Q: The target is the ATP-dependent DNA helicase UvrD2 from Pelotomaculum, possibly a single domain of it: MKQGGLSTPCSNLEPYAHFNTFCACAKEEVIISKNGKEDLVRELKRFRLIKSREESIAVYLIFNKEEMDALITAYPTSEDELLKEKGFGKIKVGKYGKDILEIFKE

The starting minibinder is: PKISLYEDGEEVASSDHVASLTVDGDNAILTMKDGTIFKATGKEKEGPSSVYYYVKANNSSSKDNYKLKIED

Predicted structure:
């Protein structure tokens, strides 16, 4: 099946879509804020898992669920805003800040 | 033994991150290589080849939502 296909799920996380995946319906989903929270949770968890594997550290050391939920609520748009969040000091923002902010731009 | 640590059903640590594990009946103390300590608050269940504990981290305000699985 082509990844842009009309009726096949692209990954195990997109149960509804006739279009390829969540990502395949971008022209409508860009403005839907409610689905944006679930997308943010998925992307943040994917990011921390990838980083934990790359650095060979426990996943909770990247950030935990409480810290992730706080990020989603604060919706940071700059490293200065990210530095205001509990659990995110200069070291973590220096290591992960740009990648985290990219998730919130999408 | 294989060790798995879960946060809301997601595996967030494994045997590779463990420094030591002490089990005494319904109690377990898991010490991680990074220095984090998880202490059992109770045994959840016991299977044929595995044991599950509810655990809390000593250094975290988020003390709930962790489960420890120990399997043979």
């Amino acid at each position: 099946m082509k990844q842009g296909g009309l009726s096949t799920p692209c990954s195990n996380l997109e149960p509804y879509a006739h279009f390829n995946t969540f990502c395949a319906c971008a022209k409508e989903e860009v403005i839907i804020s409610k689905n944006g929270k679930e997308d943010l949770v998925r992307e943040l968890k994917r990011f921390r898992l990838i980083k934990s594997r790359e650095e060979s550290i426990a996943v909770y050391l990247i950030f935990n669920k409480e810290e992730m939920d706080a990020l989603i609520t604060a919706y940071p748009t700059s490293e200065d805003e990210l530095l205001k969040e509990k659990g995110f000091g200069k070291i973590k923002v220096g290591k992960y800040g740009k990648d985290i902010l990219e998730i919130f731009k999408e | 033994p294989k060790i798995s640590l879960y946060e809301d059903g997601e595996e967030v640590a494994s045997s590779d991150h463990v420094a030591s594990l002490t089990v005494d009946g319904d109690n377990a103390i898991l010490t991680m290589k990074d220095g984090t300590i998880f202490k059992a608050t109770g045994k959840e269940k016991e299977g044929p080849s595995s044991v599950y504990y509810y655990v809390k981290a000593n250094n975290s305000s988020s003390k709930d939502n962790y489960k420890l699985k120990i399997e043979d």

A: All structures and binding effects here are computed predictions, not measurements.

Q: With the starting design as the template, does changing its Ala13 to Glu push affinity up or down?

A: Far down, by prediction. Ala13 rests against the target's Tyr60, and with Glu no reliable complex emerges. A longer, charged side chain probably fits poorly beside that ring.

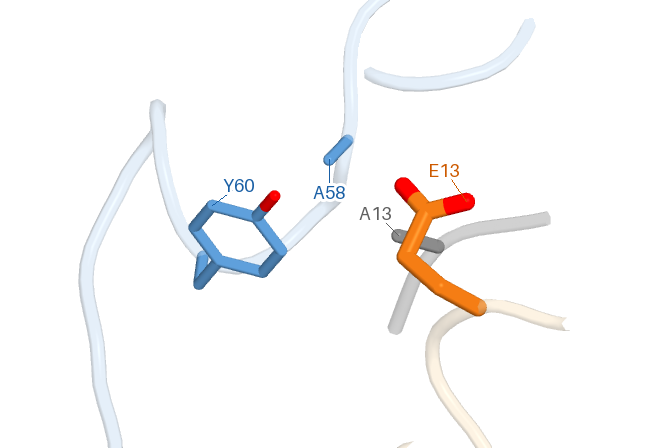
Ala13 to Glu near the target's Ala58 and Tyr60, with the old side chain gray, the new one orange and target residues blue. Only one of the repeated predictions is pictured each time, with dashes for its possible hydrogen bonds; some don't hold up in repeat predictions, and the text doesn't count them.

Q: Does Asp64 to Val in the binder weaken the interaction?

A: No, the modelled interaction tightens. This loop's Asp had no stable contact, whereas Val nestles against the target's Asn64 and Glu66, and the binder's Asp8 gains a salt bridge to Lys65. Removing a negative charge near Glu66 may also help. This candidate becomes the template.

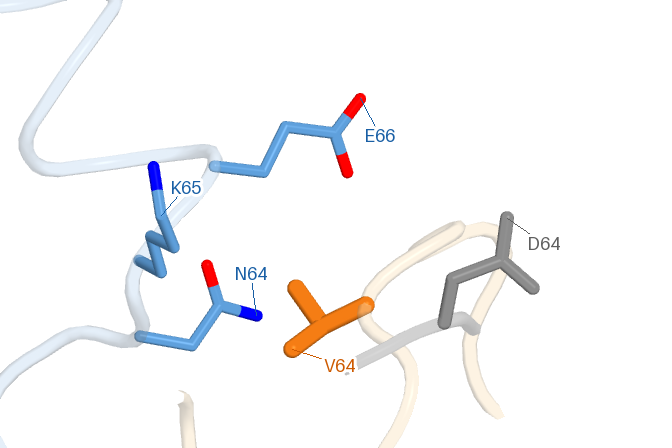
Asp64 to Val beside the target's Asn64, Lys65 and Glu66.

Q: Are His17 to Phe and Ser61 to Asp together likely to harm binding?

A: No, they are predicted to help. Phe17 keeps the histidine's contacts with the target's Ile57 and Ala58 and adds Ser56, plausibly because a nonpolar ring suits this patch. Binder residue 61 gives up a faint contact with the target's Lys86, while neighboring Ser62 gains a hydrogen bond to Glu66. Credit cannot be divided, and both replacements enter the template.

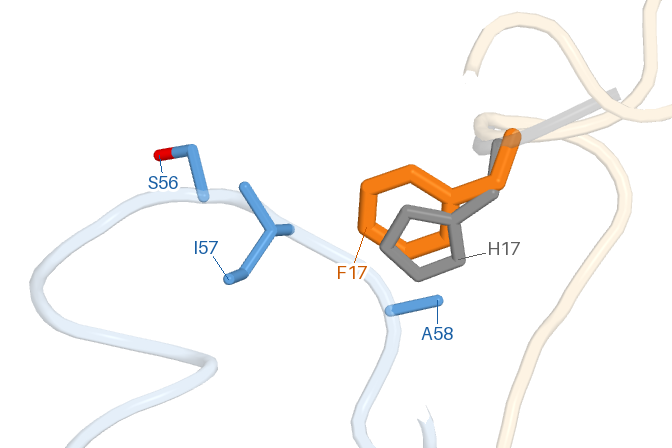
His17 to Phe beside the target's Ser56, Ile57 and Ala58.

Q: Which way does Glu11 to Leu move affinity?

A: Neither way, the predictions suggest. Both side chains only graze the target's Val59, so a hydrophobic one has little to gain. The template keeps Glu11.

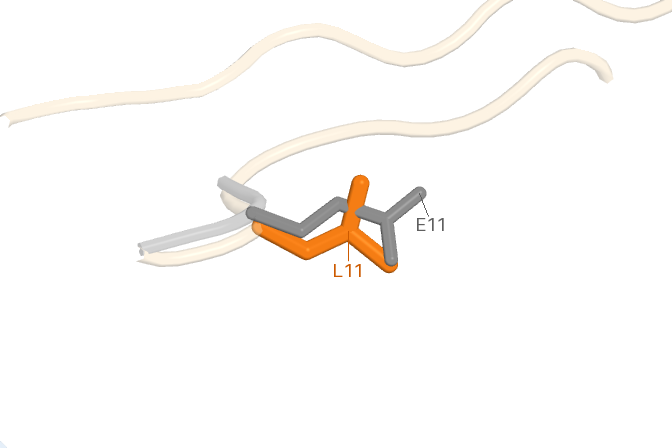
Glu11 to Leu, with no target residue close enough to be drawn.

Q: Do Glu7 to Ser and Val64 to Ala weaken the interaction?

A: Yes, greatly in the model, which finds no convincing complex. The binder's Glu7 forms a salt bridge with the target's Arg48, lies against Lys65 and hydrogen-bonds to its backbone. Val64 touches the target's Asn64, Lys65 and Glu66. Both replacements shorten a contacting side chain, so either could be responsible.

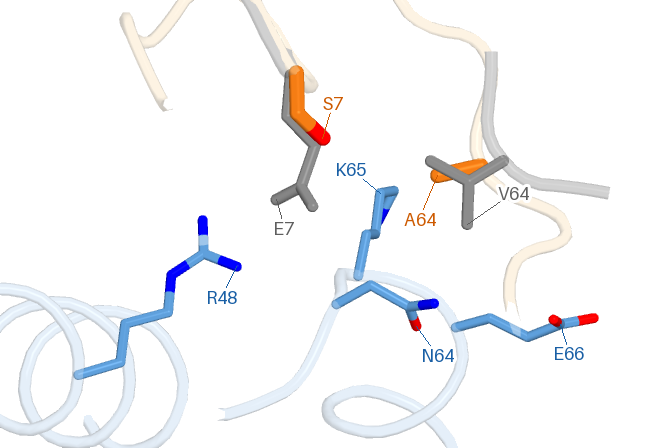
Glu7 to Ser and Val64 to Ala near the target's Arg48, Asn64, Lys65 and Glu66.

Q: Are Asp8 to Leu and Glu11 to Met likely to be harmful?

A: Yes, severely by prediction, and the binding arrangement becomes uncertain. Leu cannot reproduce Asp8's salt bridge to the target's Lys65. Since binder position 11 tolerated Leu, losing Asp8 is the likelier cause, though this pair does not isolate it.

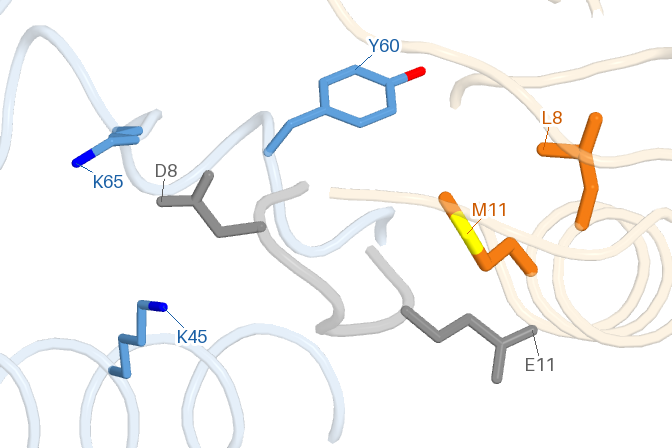
Asp8 to Leu and Glu11 to Met near the target's Lys45, Tyr60 and Lys65.

Q: I'd welcome your opinion on Glu7 to Gln with Phe17 to Tyr: up or down?

A: Sharply down in predicted affinity, with no trustworthy placement of the binder. Gln lacks the charge that pairs with the target's Arg48, and Tyr adds a hydroxyl to the ring lying against Ser56, Ile57 and Ala58. This candidate cannot separate the two effects.

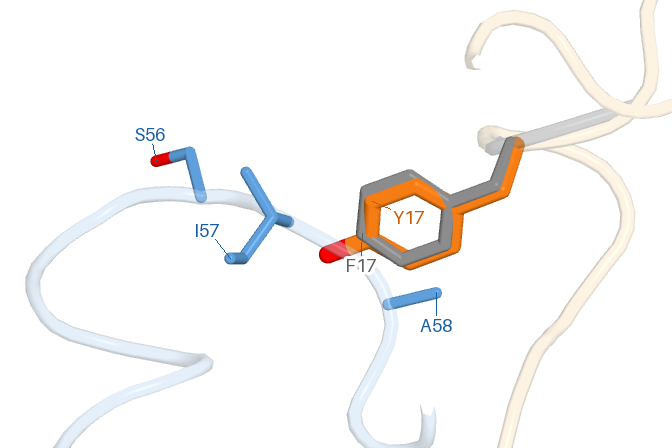
Phe17 to Tyr near the target's Ser56, Ile57 and Ala58.

Q: Does Ser49 to Asn weaken the interaction?

A: No, computed binding is essentially unaffected. Neither residue in this binder loop keeps a contact with the target, and the template retains Ser49.

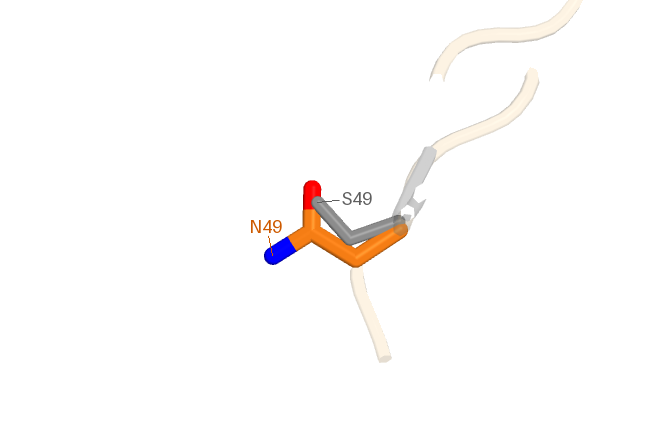
Ser49 to Asn, with no target residue near enough to show.

Q: Is replacing both Glu7 and Glu10 with Tyr likely to hurt?

A: Yes, badly according to the prediction, which yields no dependable complex. In the template, both glutamates pair with the target's Arg48, and Glu10 also reaches Lys45. Bulky, neutral rings cannot form those salt bridges and may crowd the site.

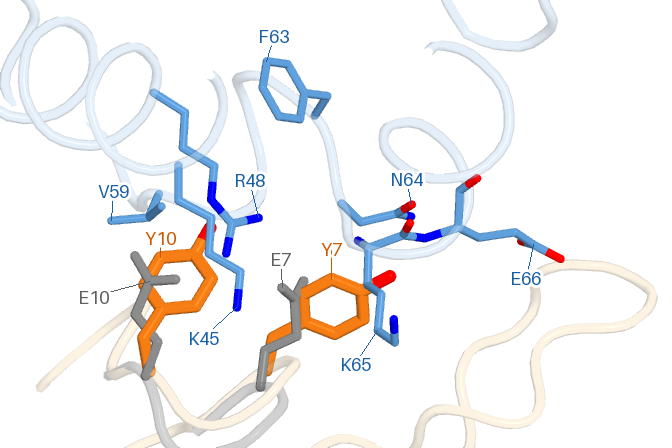
Glu7 to Tyr and Glu10 to Tyr near the target's Lys45, Arg48, Val59 and Lys65.

Q: Do Val12 to Phe and Phe17 to Tyr raise or lower affinity?

A: They lower predicted affinity greatly, leaving the binder's position unresolved. Val12 sits against the target's Val59 and Tyr60, with a backbone-to-backbone hydrogen bond to Val59. A large ring might pry those backbones apart, but Tyr17 could also contribute.

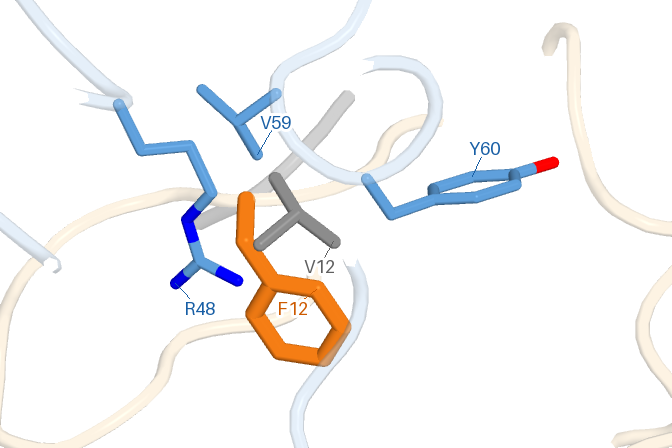
Val12 to Phe near the target's Arg48, Val59 and Tyr60.

Q: Does Phe38 to Gln loosen the interaction?

A: Yes, the modelled interaction is much weaker. Gln still touches the target's Tyr60, as Phe did, and even hydrogen-bonds to it, but the binder shifts. Its Val55 and Ala57 now meet Tyr60, while the salt bridges from Asp8 to Lys65 and Glu10 to Arg48 disappear. The aromatic ring apparently helps hold the partners in register.

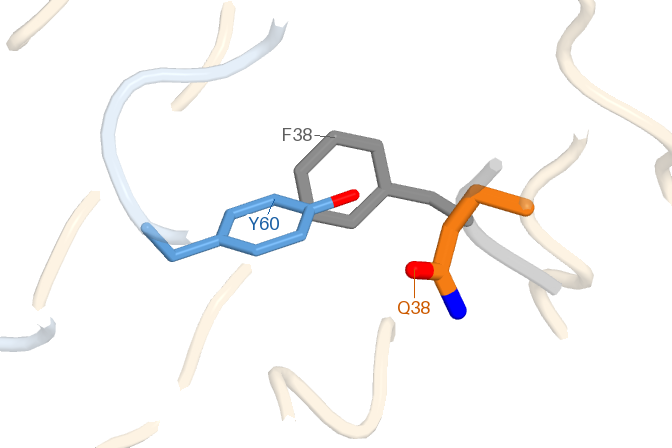
Phe38 to Gln beside the target's Tyr60.

Q: Are Glu10 to Asp and Thr36 to Asn likely to be detrimental?

A: Yes, a large loss is predicted. The shorter Asp10 keeps the salt bridge to the target's Lys45 but misses Arg48. Asn36 merely brushes Tyr60 and Leu61, where Thr sat against Tyr60, and the binder's Asp8 loses its bridge to Lys65. Reach seems to matter alongside charge, though either replacement could dominate.

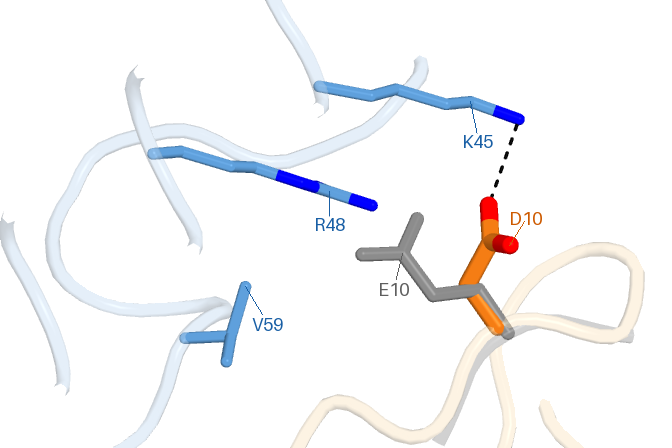
Glu10 to Asp near the target's Lys45, Arg48 and Val59.

Q: Where do Ala13 to Val and Asp34 to Glu take affinity?

A: Steeply down, as computed. Val13 still touches the target's Tyr60, and Glu34 keeps the hydrogen bond to it and the contact with Leu61. However, binder residues 5, 12 and 34 stop packing against Tyr60, and Val12 loses its backbone bond to Val59. Extra bulk at either position may push the surfaces apart.

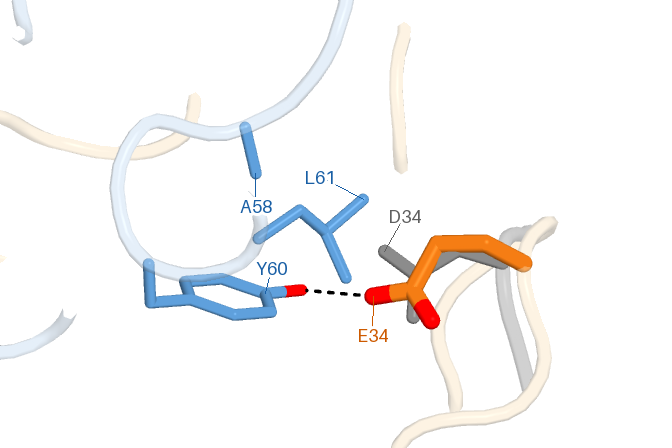
Asp34 to Glu near the target's Ala58, Tyr60 and Leu61.

Q: Does the binder's Tyr66 to Arg weaken the interaction?

A: Yes, greatly in the prediction. Both residues only skim the target's Tyr60 and Asn64, so direct contacts don't explain it. Elsewhere, the binder's Glu7 gains contact with Asn64, but Asp8 loses its bridge to Lys65, Val64 leaves Lys65, and Asp34 stops packing against Tyr60. Tyr66 may support the binding surface from within.

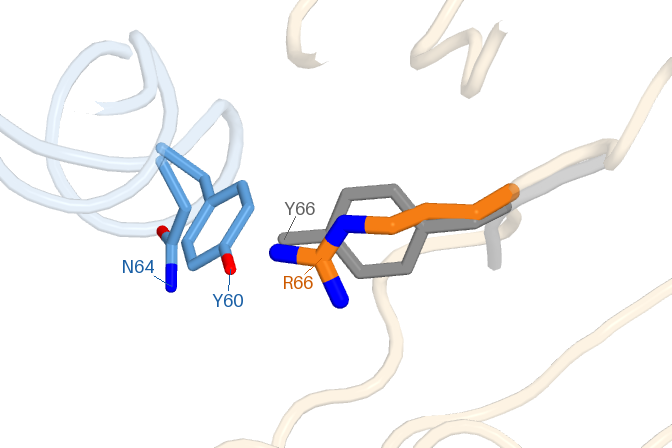
Tyr66 to Arg near the target's Tyr60 and Asn64.

Q: Are Phe17 to His and Val64 to Thr likely to do harm?

A: Yes, expected binding is weaker. His17 touches the target's Ile57 and Ala58 but drops Ser56, and Thr64 only grazes the Asn64, Lys65 and Glu66 that Val lay against. Both are more polar and appear to fit less closely, but their shares are unknown.

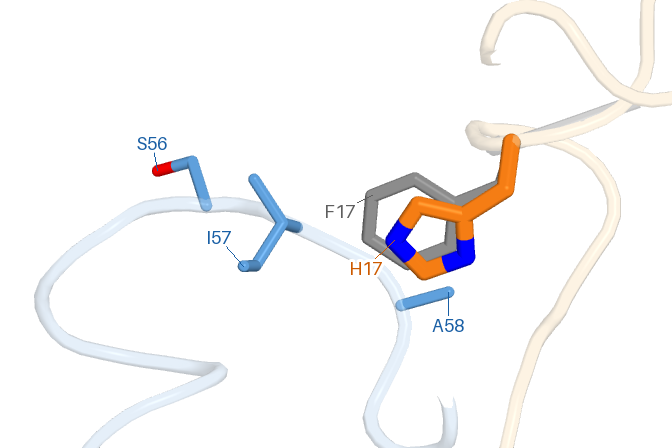
Phe17 to His beside the target's Ser56, Ile57 and Ala58.

Q: Does Glu7 to Gln alone push affinity up or down?

A: Far down, by prediction, with no credible complex. Gln has similar size and can still hydrogen-bond, so the missing charge opposite the target's Arg48 is the probable cause. This replacement could by itself account for the earlier loss alongside Tyr17.

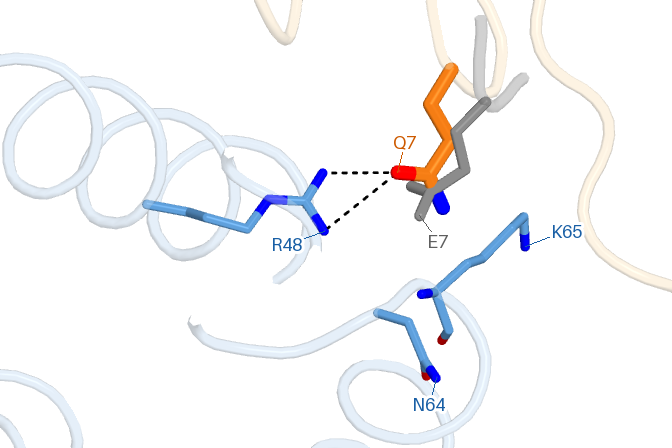
Glu7 to Gln near the target's Arg48, Asn64 and Lys65.

Q: Does Gly42 to Ser weaken the interaction?

A: No, predicted binding is about the same. This binder strand position makes no lasting target contact with either residue, and the template keeps Gly42.

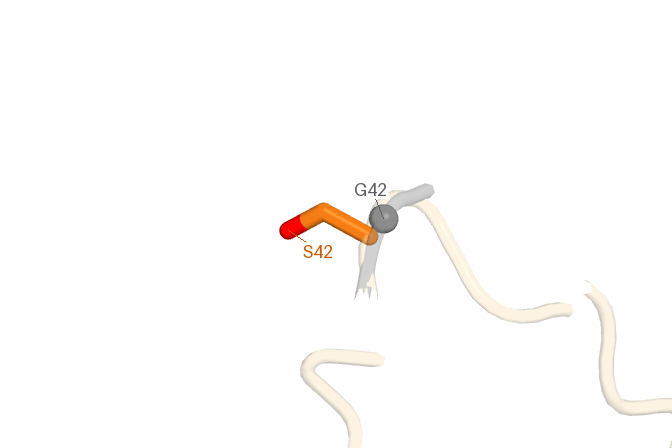
Gly42 to Ser, with no target residue within drawing range.

Q: Which design is best overall?

A: The template carrying His17 to Phe, Ser61 to Asp and Asp64 to Val. It is predicted to bind far better than the start, with a confidently modelled interface: PKISLYEDGEEVASSDFVASLTVDGDNAILTMKDGTIFKATGKEKEGPSSVYYYVKANNSDSKVNYKLKIED

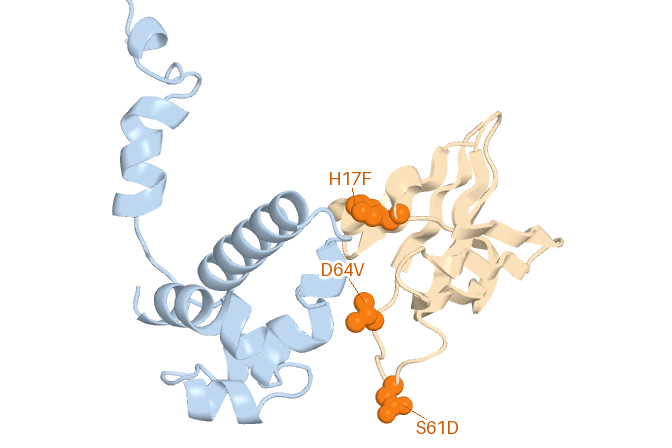
The final complex, with the target pale blue, the binder pale orange and side chains differing from the start as orange spheres.

Q: What does this target want from a binder?

A: The predictions favor a close fit around the target's Tyr60, supplied by the binder's Leu5, Val12, Ala13, Met32, Thr36 and Phe38, with a hydrogen bond from Asp34 and a backbone bond between Val12 and the target's Val59. They favor acidic side chains facing the target's basic ones: Glu7 for Arg48, Glu10 for Lys45 and Arg48, and Asp8 for Lys65. At the edges, they favor nonpolar Phe17 against the target's Ser56 to Ala58, and Val64 against its Asn64 to Glu66, with the binder's Ser62 bonding to Glu66.

Single replacements argue against neutralizing the binder's Glu7, charging Ala13, or exchanging the rings of Phe38 and Tyr66 for flexible polar chains. Paired replacements caution, less firmly, against removing or shortening the other acids and adding bulk around the target's Tyr60. Binder positions 11, 42 and 49 tolerate the changes tried, with no predicted gain.